Changing a nanobody against a phage tail protein, side chain by side chain

The starting design is a nanobody of 114 residues that sits against a helical stretch of a phage tail protein, holding on mainly through its CDR2 loop, with help from CDR3 and the framework. All structures here are computed, and every effect on binding reflects how a prediction rates the interface, with nothing measured.

Target sequence: MDKLIIQLSSPIQFGREEISELDIRRPTGRDLMGLEIKFSPDSLILDAKTLFALVGKLTNIPPNVLAQMDSADAFVLSAEMQGFLLSGRQTGQTTPQ

Starting nanobody: QVQLVETGGGLVQPGGSLRLSCTASGFTFKISALTWYRQAPGKQRELVAVIVVRYDISNYTDSVRGRFTISRDNTKNMVYLQMNSLKPEDTAVYYCNVYPARSWGQGTQVTVSS

A model of the two together, with the target as the first chain:
Amino acid sequence: MDKLIIQLSSPIQFGREEISELDIRRPTGRDLMGLEIKFSPDSLILDAKTLFALVGKLTNIPPNVLAQMDSADAFVLSAEMQGFLLSGRQTGQTTPQ
Amino acid sequence: QVQLVETGGGLVQPGGSLRLSCTASGFTFKISALTWYRQAPGKQRELVAVIVVRYDISNYTDSVRGRFTISRDNTKNMVYLQMNSLKPEDTAVYYCNVYPARSWGQGTQVTVSS
């Protein structure tokens, strides 16, 4: 299964656990339902609310826990998620370089 | 030991443009992104732009979106920041980094005088 693994530069706290890595599964259309995802001619647009809601679904980490992350991590995550969503499902060696 | 060398800063009038360049070397880990930060006197250093290596996709703070463009040279660990429509509030020392950050270079001063 196609996954996106993101290392956080600053760990976040979820209960007693310290999270420094996000293991993000590829979303289906069901995961996108109820979210405001705006498509422009050449990009996806994800605001912070939508970003954390989507990543929350894909990691099973509550959005309010994800919202603890450092802003630099959030900016990197946003760019990574945009690429992840736009690249589509991978069946071989077609990942962008 | 990561080495970061920023160049291209200078004095410019409002509405002007500058192109910053950065050479990053000496790292032994895979980098996930290349970044630009800035720091005005007496303020905290803030992230202004990122480009992720995996997808070559960029993100920006709202204050610079549409005016600044981050890019990189795929054959080298060089990163650029094209800064257009400069404003006095863009005055700062600009720093590049690899992500996650390990150390900081000297930075390059950008001064936009009104």

Numbering runs sequentially along each chain and follows no antibody scheme. At one end of the target's helical stretch, the nanobody's L47, V50 and T61 gather around target F75, whose backbone hydrogen-bonds to binder N59. Nearby, Y99 of CDR3 lies against target S9, A72, D73 and V76, with hydrogen bonds to S9 and D73. Farther along, binder V52 and I57 share target A79, and Y55 covers target E80, G83 and F84. Binder R54 rests on target L4 and forms a salt bridge with E80. Each candidate is built from the working design, the best so far, and compared with it.

The first candidate, V53Y/Y55A, scores below the starting design. The prediction cannot place it reliably, so there are no new contacts to read. Both changes are in CDR2, where V53 only grazes target Q97, while Y55 spreads its ring over target E80, G83 and F84. Alanine cannot cover that surface, which is a plausible cost, although the bulky tyrosine at 53 may also be responsible.

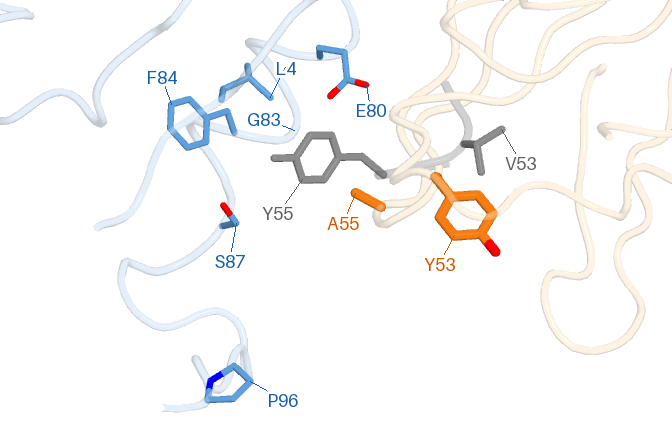
Y55A and V53Y near target E80, G83 and F84, with old side chains in gray, new ones in orange and target residues in blue. Here and below, any dashes link polar atoms that lie close in one sampled model; the text follows the consensus of the predictions, so the two can differ.

Y55W/Y99H comes out ahead of the starting design in the prediction. Tryptophan keeps the tyrosine's contacts, extends to target M1 and S87, and hydrogen-bonds to E80, including its backbone. Its larger ring system offers more flat surface along with an NH donor, which seems to suit this patch. In CDR3, histidine gives up the tyrosine's bonds to target S9 and D73, stays against V76 and bonds to the backbone of Q7. Binder R54 also picks up target M1, and P100 meets Q7. The contacts make tryptophan an appealing explanation, but the two changes are not tested separately. Both enter the working design.

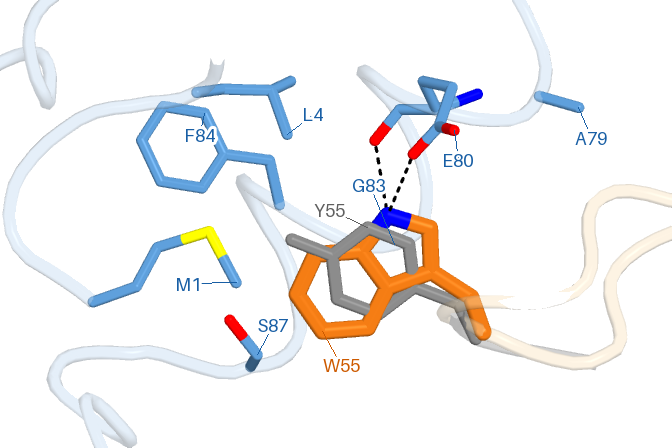
Y55W beside target M1, E80, G83, F84 and S87.

I57T scores about level with the working design. In CDR2, isoleucine lies against target A79 and Q82. Threonine, also branched but smaller and polar, keeps the Q82 contact and hydrogen-bonds to the backbone of A79, while binder V50 gains contact with target V76. This looks like an even trade of nonpolar surface for a hydrogen bond, and I57 stays.

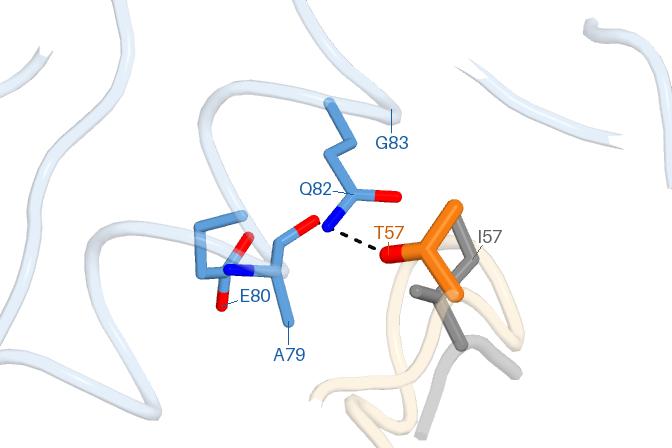
I57T next to target A79 and Q82.

With R54G, the candidate falls far below the working design. Arginine at this CDR2 position lays its long chain against target M1 and L4 and pairs its positive charge with E80. Glycine has no side chain and makes no lasting contact, and it may loosen the loop as well. A new hydrogen bond from binder R102 to the backbone of target S9 evidently does not compensate.

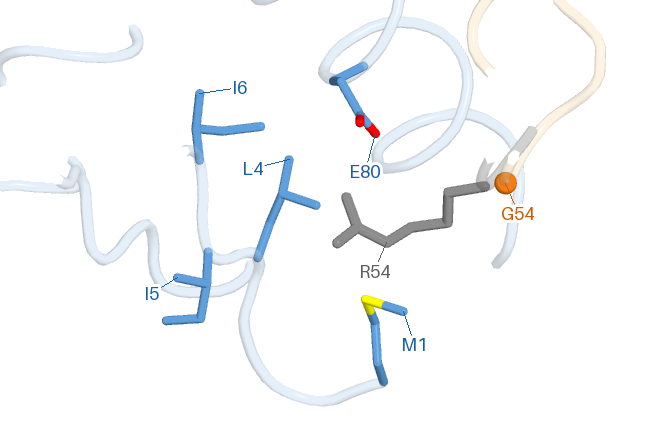
R54G with target M1, L4 and E80.

A33M comes out far behind in the prediction. The small CDR1 alanine touches target V76, and with methionine in its place no dependable arrangement of the complex emerges. A likely reading is that alanine already fills the space, so a longer side chain crowds the helix even though it is suitably hydrophobic.

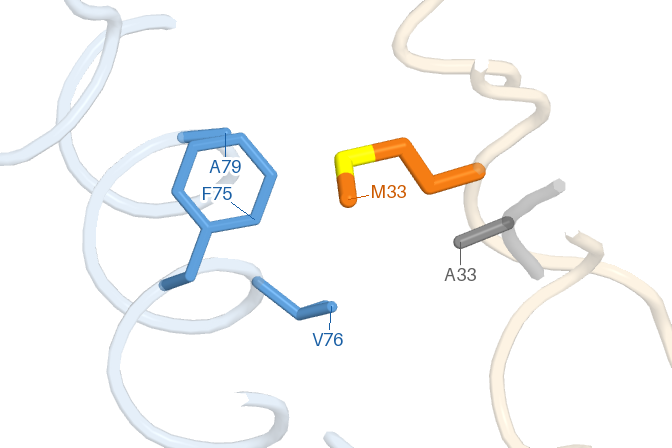
A33M facing target F75, V76 and A79.

R54W also scores far below the working design. Tryptophan retains the arginine's contact with target M1 but loses both L4 and the salt bridge to E80. Since a very large side chain fails here just as glycine does, bulk alone seems insufficient. The position appears to need arginine's combination of flexible reach and positive charge.

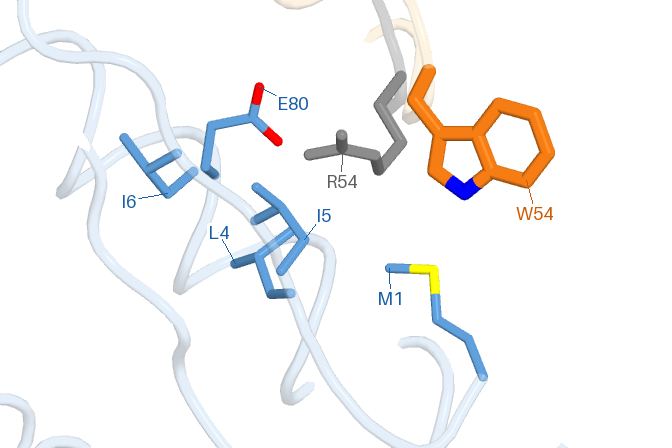
R54W among target M1, L4 and E80.

The candidate carrying A101P scores above the working design. This CDR3 alanine has no persistent contact with the target, and proline only brushes S9. Around it the interface shifts: binder H99 gains target A72, binder N59 bonds to the backbone of target F75, and H99 and P100 both let go of target Q7. Proline restricts the backbone, so a second one directly after P100 may hold the loop in a useful shape, though the contacts alone do not establish the reason. A101P is carried forward.

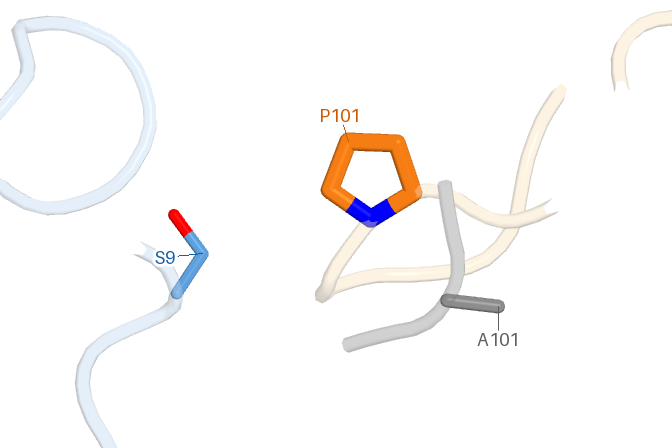
A101P near target S9, with the old binder laid onto the new pose.

T28N/V52T lands far behind the working design in the prediction, and its position on the target is uncertain. T28 in CDR1 makes no regular contact, whereas V52 in CDR2 sits against target A79 and E80. Threonine has nearly the shape of valine but replaces a methyl with a hydroxyl, which is costly to bury without a partner. That makes V52T the likelier cause, although an indirect effect of T28N cannot be excluded.

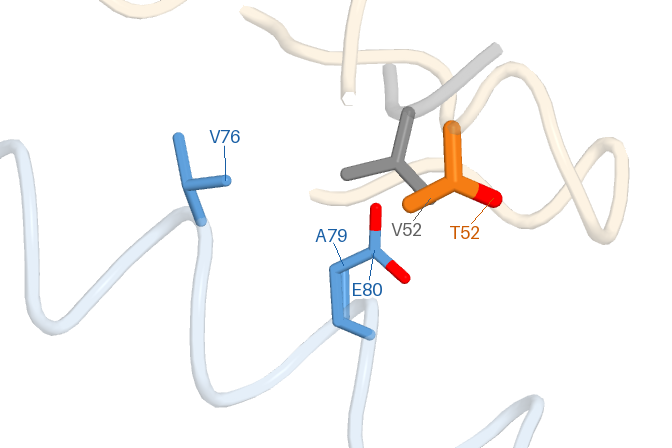
V52T beside target V76, A79 and E80.

V53T/I57T comes out ahead in the prediction. As before, T57 trades isoleucine's nonpolar contact with target A79 for a hydrogen bond to its backbone and stays against Q82. This time the backbone of binder S58 also bonds to target Q82. Position 53 has no stable target contact as either valine or threonine. Because I57T alone was neutral in an earlier working design, the gain may come from V53T influencing the loop, from the pair together, or from the presence of P101. Both changes are kept.

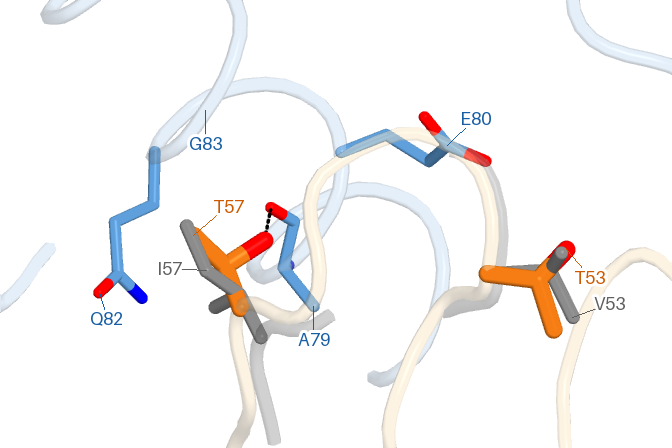
I57T and V53T, with target A79, E80, Q82 and G83.

V50S scores below the working design. Valine at this CDR2 position touches both F75 and V76 of the target, while serine reaches only F75. Binder L47 gains a contact with target S71, but a small polar side chain is probably a poorer match than valine for these two hydrophobic residues.

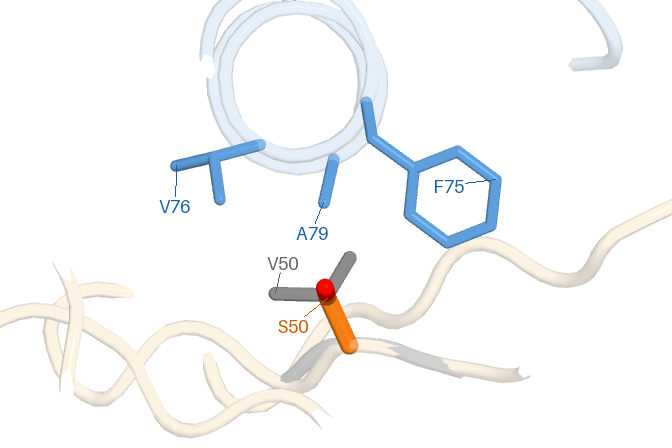
V50S against target F75 and V76.

The prediction puts R54T/T57R far behind. Threonine at 54 loses target L4 and the salt bridge, keeping only a faint contact with E80. Arginine at 57 hydrogen-bonds to target Q82 and lies along Q82 and G83, but the bond to the A79 backbone disappears, as does the one from binder S58 to Q82. The result fits the earlier losses at 54 and suggests that an arginine elsewhere in the loop is no substitute, though T57R may add a cost of its own.

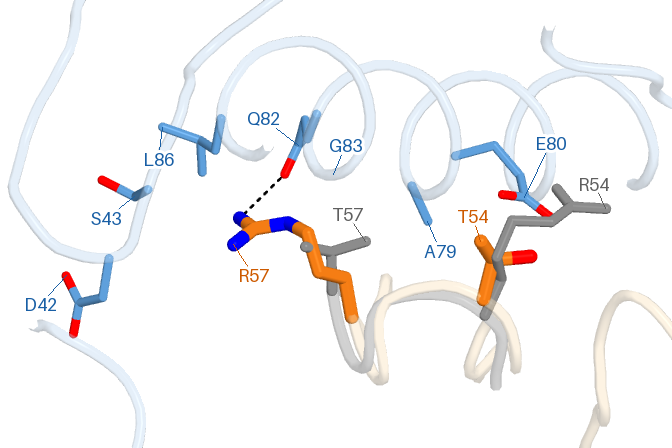
T57R and R54T around target A79, E80, Q82 and G83.

A33L/W55Q scores far below the working design and yields no trustworthy model of the complex. Leucine enlarges the alanine that meets target V76, recalling A33M. Glutamine can form hydrogen bonds but lacks the broad ring that tryptophan lays across target E80, G83 and F84. Either change could account for the drop.

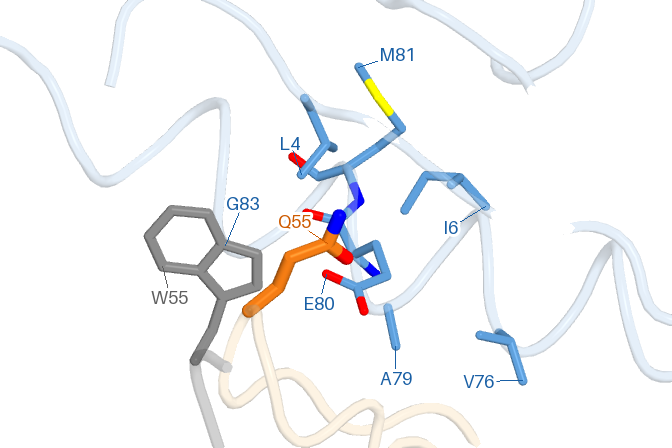
W55Q near target A79, E80 and G83, with the variant laid onto the earlier design's pose.

For W55L/H99I, the result is again far behind in the prediction, with the placement unresolved. By now binder H99 nestles against target A72, D73 and V76 and hydrogen-bonds to D73, while W55 bonds to target E80. Both replacements are aliphatic and cannot donate side-chain hydrogen bonds. Hydrophobicity alone may be inadequate beside these acidic residues, but the two effects cannot be separated.

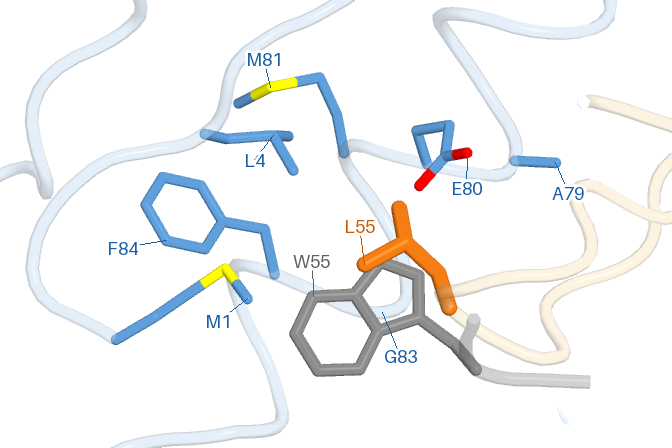
W55L near target M1, E80, G83 and F84, with the variant laid onto the earlier design's pose.

W55Y/T57L scores far below the working design, and the prediction does not settle on a way to dock it. Tyrosine previously made fewer contacts than tryptophan, and leucine lacks the hydroxyl with which T57 can bond to the backbone of target A79. Yet the starting design docks with tyrosine and isoleucine at these positions. Leucine's different branching or the other accumulated changes may matter, and the known contacts do not explain so large a loss.

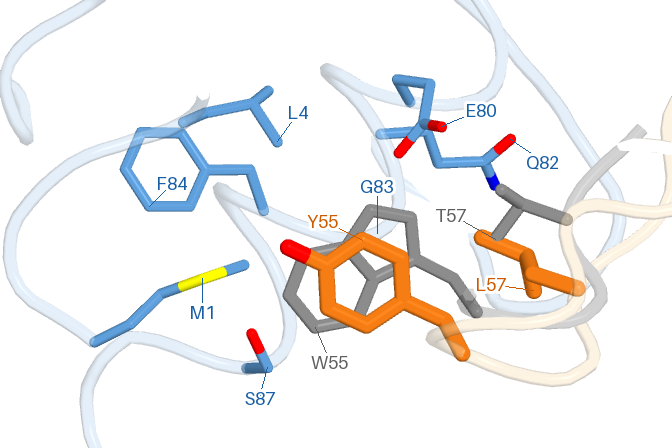
W55Y and T57L with target E80, Q82, G83 and F84.

T57N/P100N comes out behind in the prediction. N57 preserves the hydrogen bond to the backbone of target A79 but no longer rests on Q82, and binder S58 loses its bond to Q82 too. In CDR3, N100 keeps proline's contact with target S9 and adds a bond to the Q7 backbone, while binder R54 gains one to the backbone of target I5. Extra hydrogen bonds thus do not guarantee a better design. Losing Q82, or the stiffness of proline, may outweigh them.

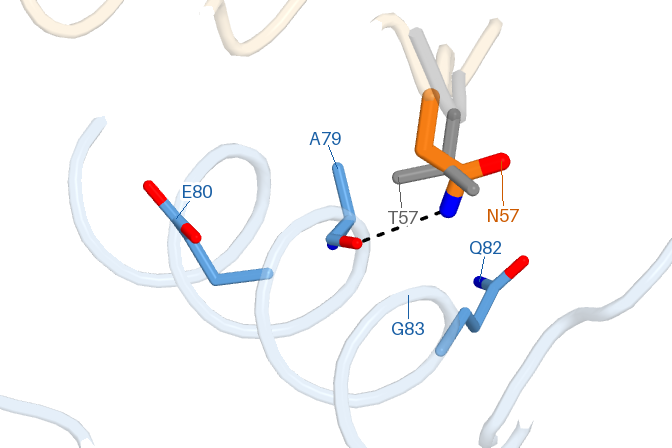
T57N next to target A79 and Q82.

W55K scores far below the working design. A positive charge near target E80 might seem attractive, but lysine lies against L86 and S87 instead, abandoning tryptophan's contacts with M1, E80, G83 and F84. The disturbance spreads: binder R54 loses L4 and its salt bridge and moves onto target G83 and F84, T57 gains G83, and binder A33 leaves target V76. This single change suggests that the ring at 55 helps position the surrounding interface.

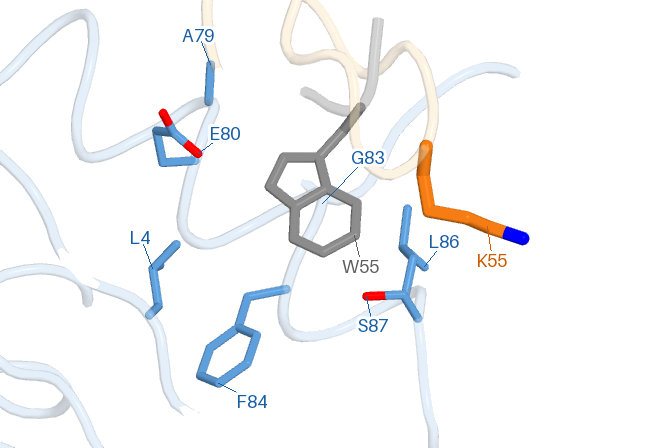
W55K among target E80, G83, F84, L86 and S87.

The best design overall is therefore the one carrying V53T/Y55W/I57T/Y99H/A101P. It scores far above the start, and its interface is predicted with confidence.

Final nanobody: QVQLVETGGGLVQPGGSLRLSCTASGFTFKISALTWYRQAPGKQRELVAVIVTRWDTSNYTDSVRGRFTISRDNTKNMVYLQMNSLKPEDTAVYYCNVHPPRSWGQGTQVTVSS

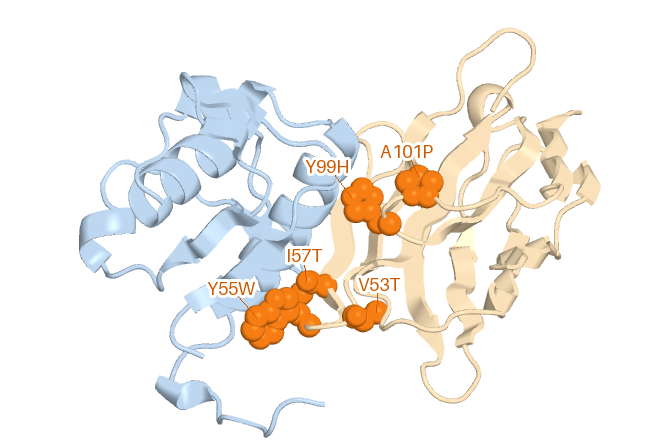
The whole final complex, with the target in pale blue, the binder in pale orange and side chains that differ from the start as orange spheres.

Against this target, the predictions favor a binder whose CDR2 grips the helix around E80. They favor arginine at binder position 54, spanning target L4 and E80, and a broad aromatic at 55, with tryptophan covering G83 and F84 while bonding to E80. The hydrophobic stretch of target F75, V76 and A79 is best met by compact nonpolar side chains, alanine at 33 and valine at 50 and probably 52, with framework L47 and T61 alongside. Threonine at 57 suits the A79 backbone and Q82, though it comes out ahead only in company with T53. In CDR3, the favored arrangement is histidine at 99 beside target D73, followed by prolines at 100 and 101. The predictions argue against replacing R54, putting a non-aromatic residue at 55, enlarging A33, or making the valines that face the helix polar.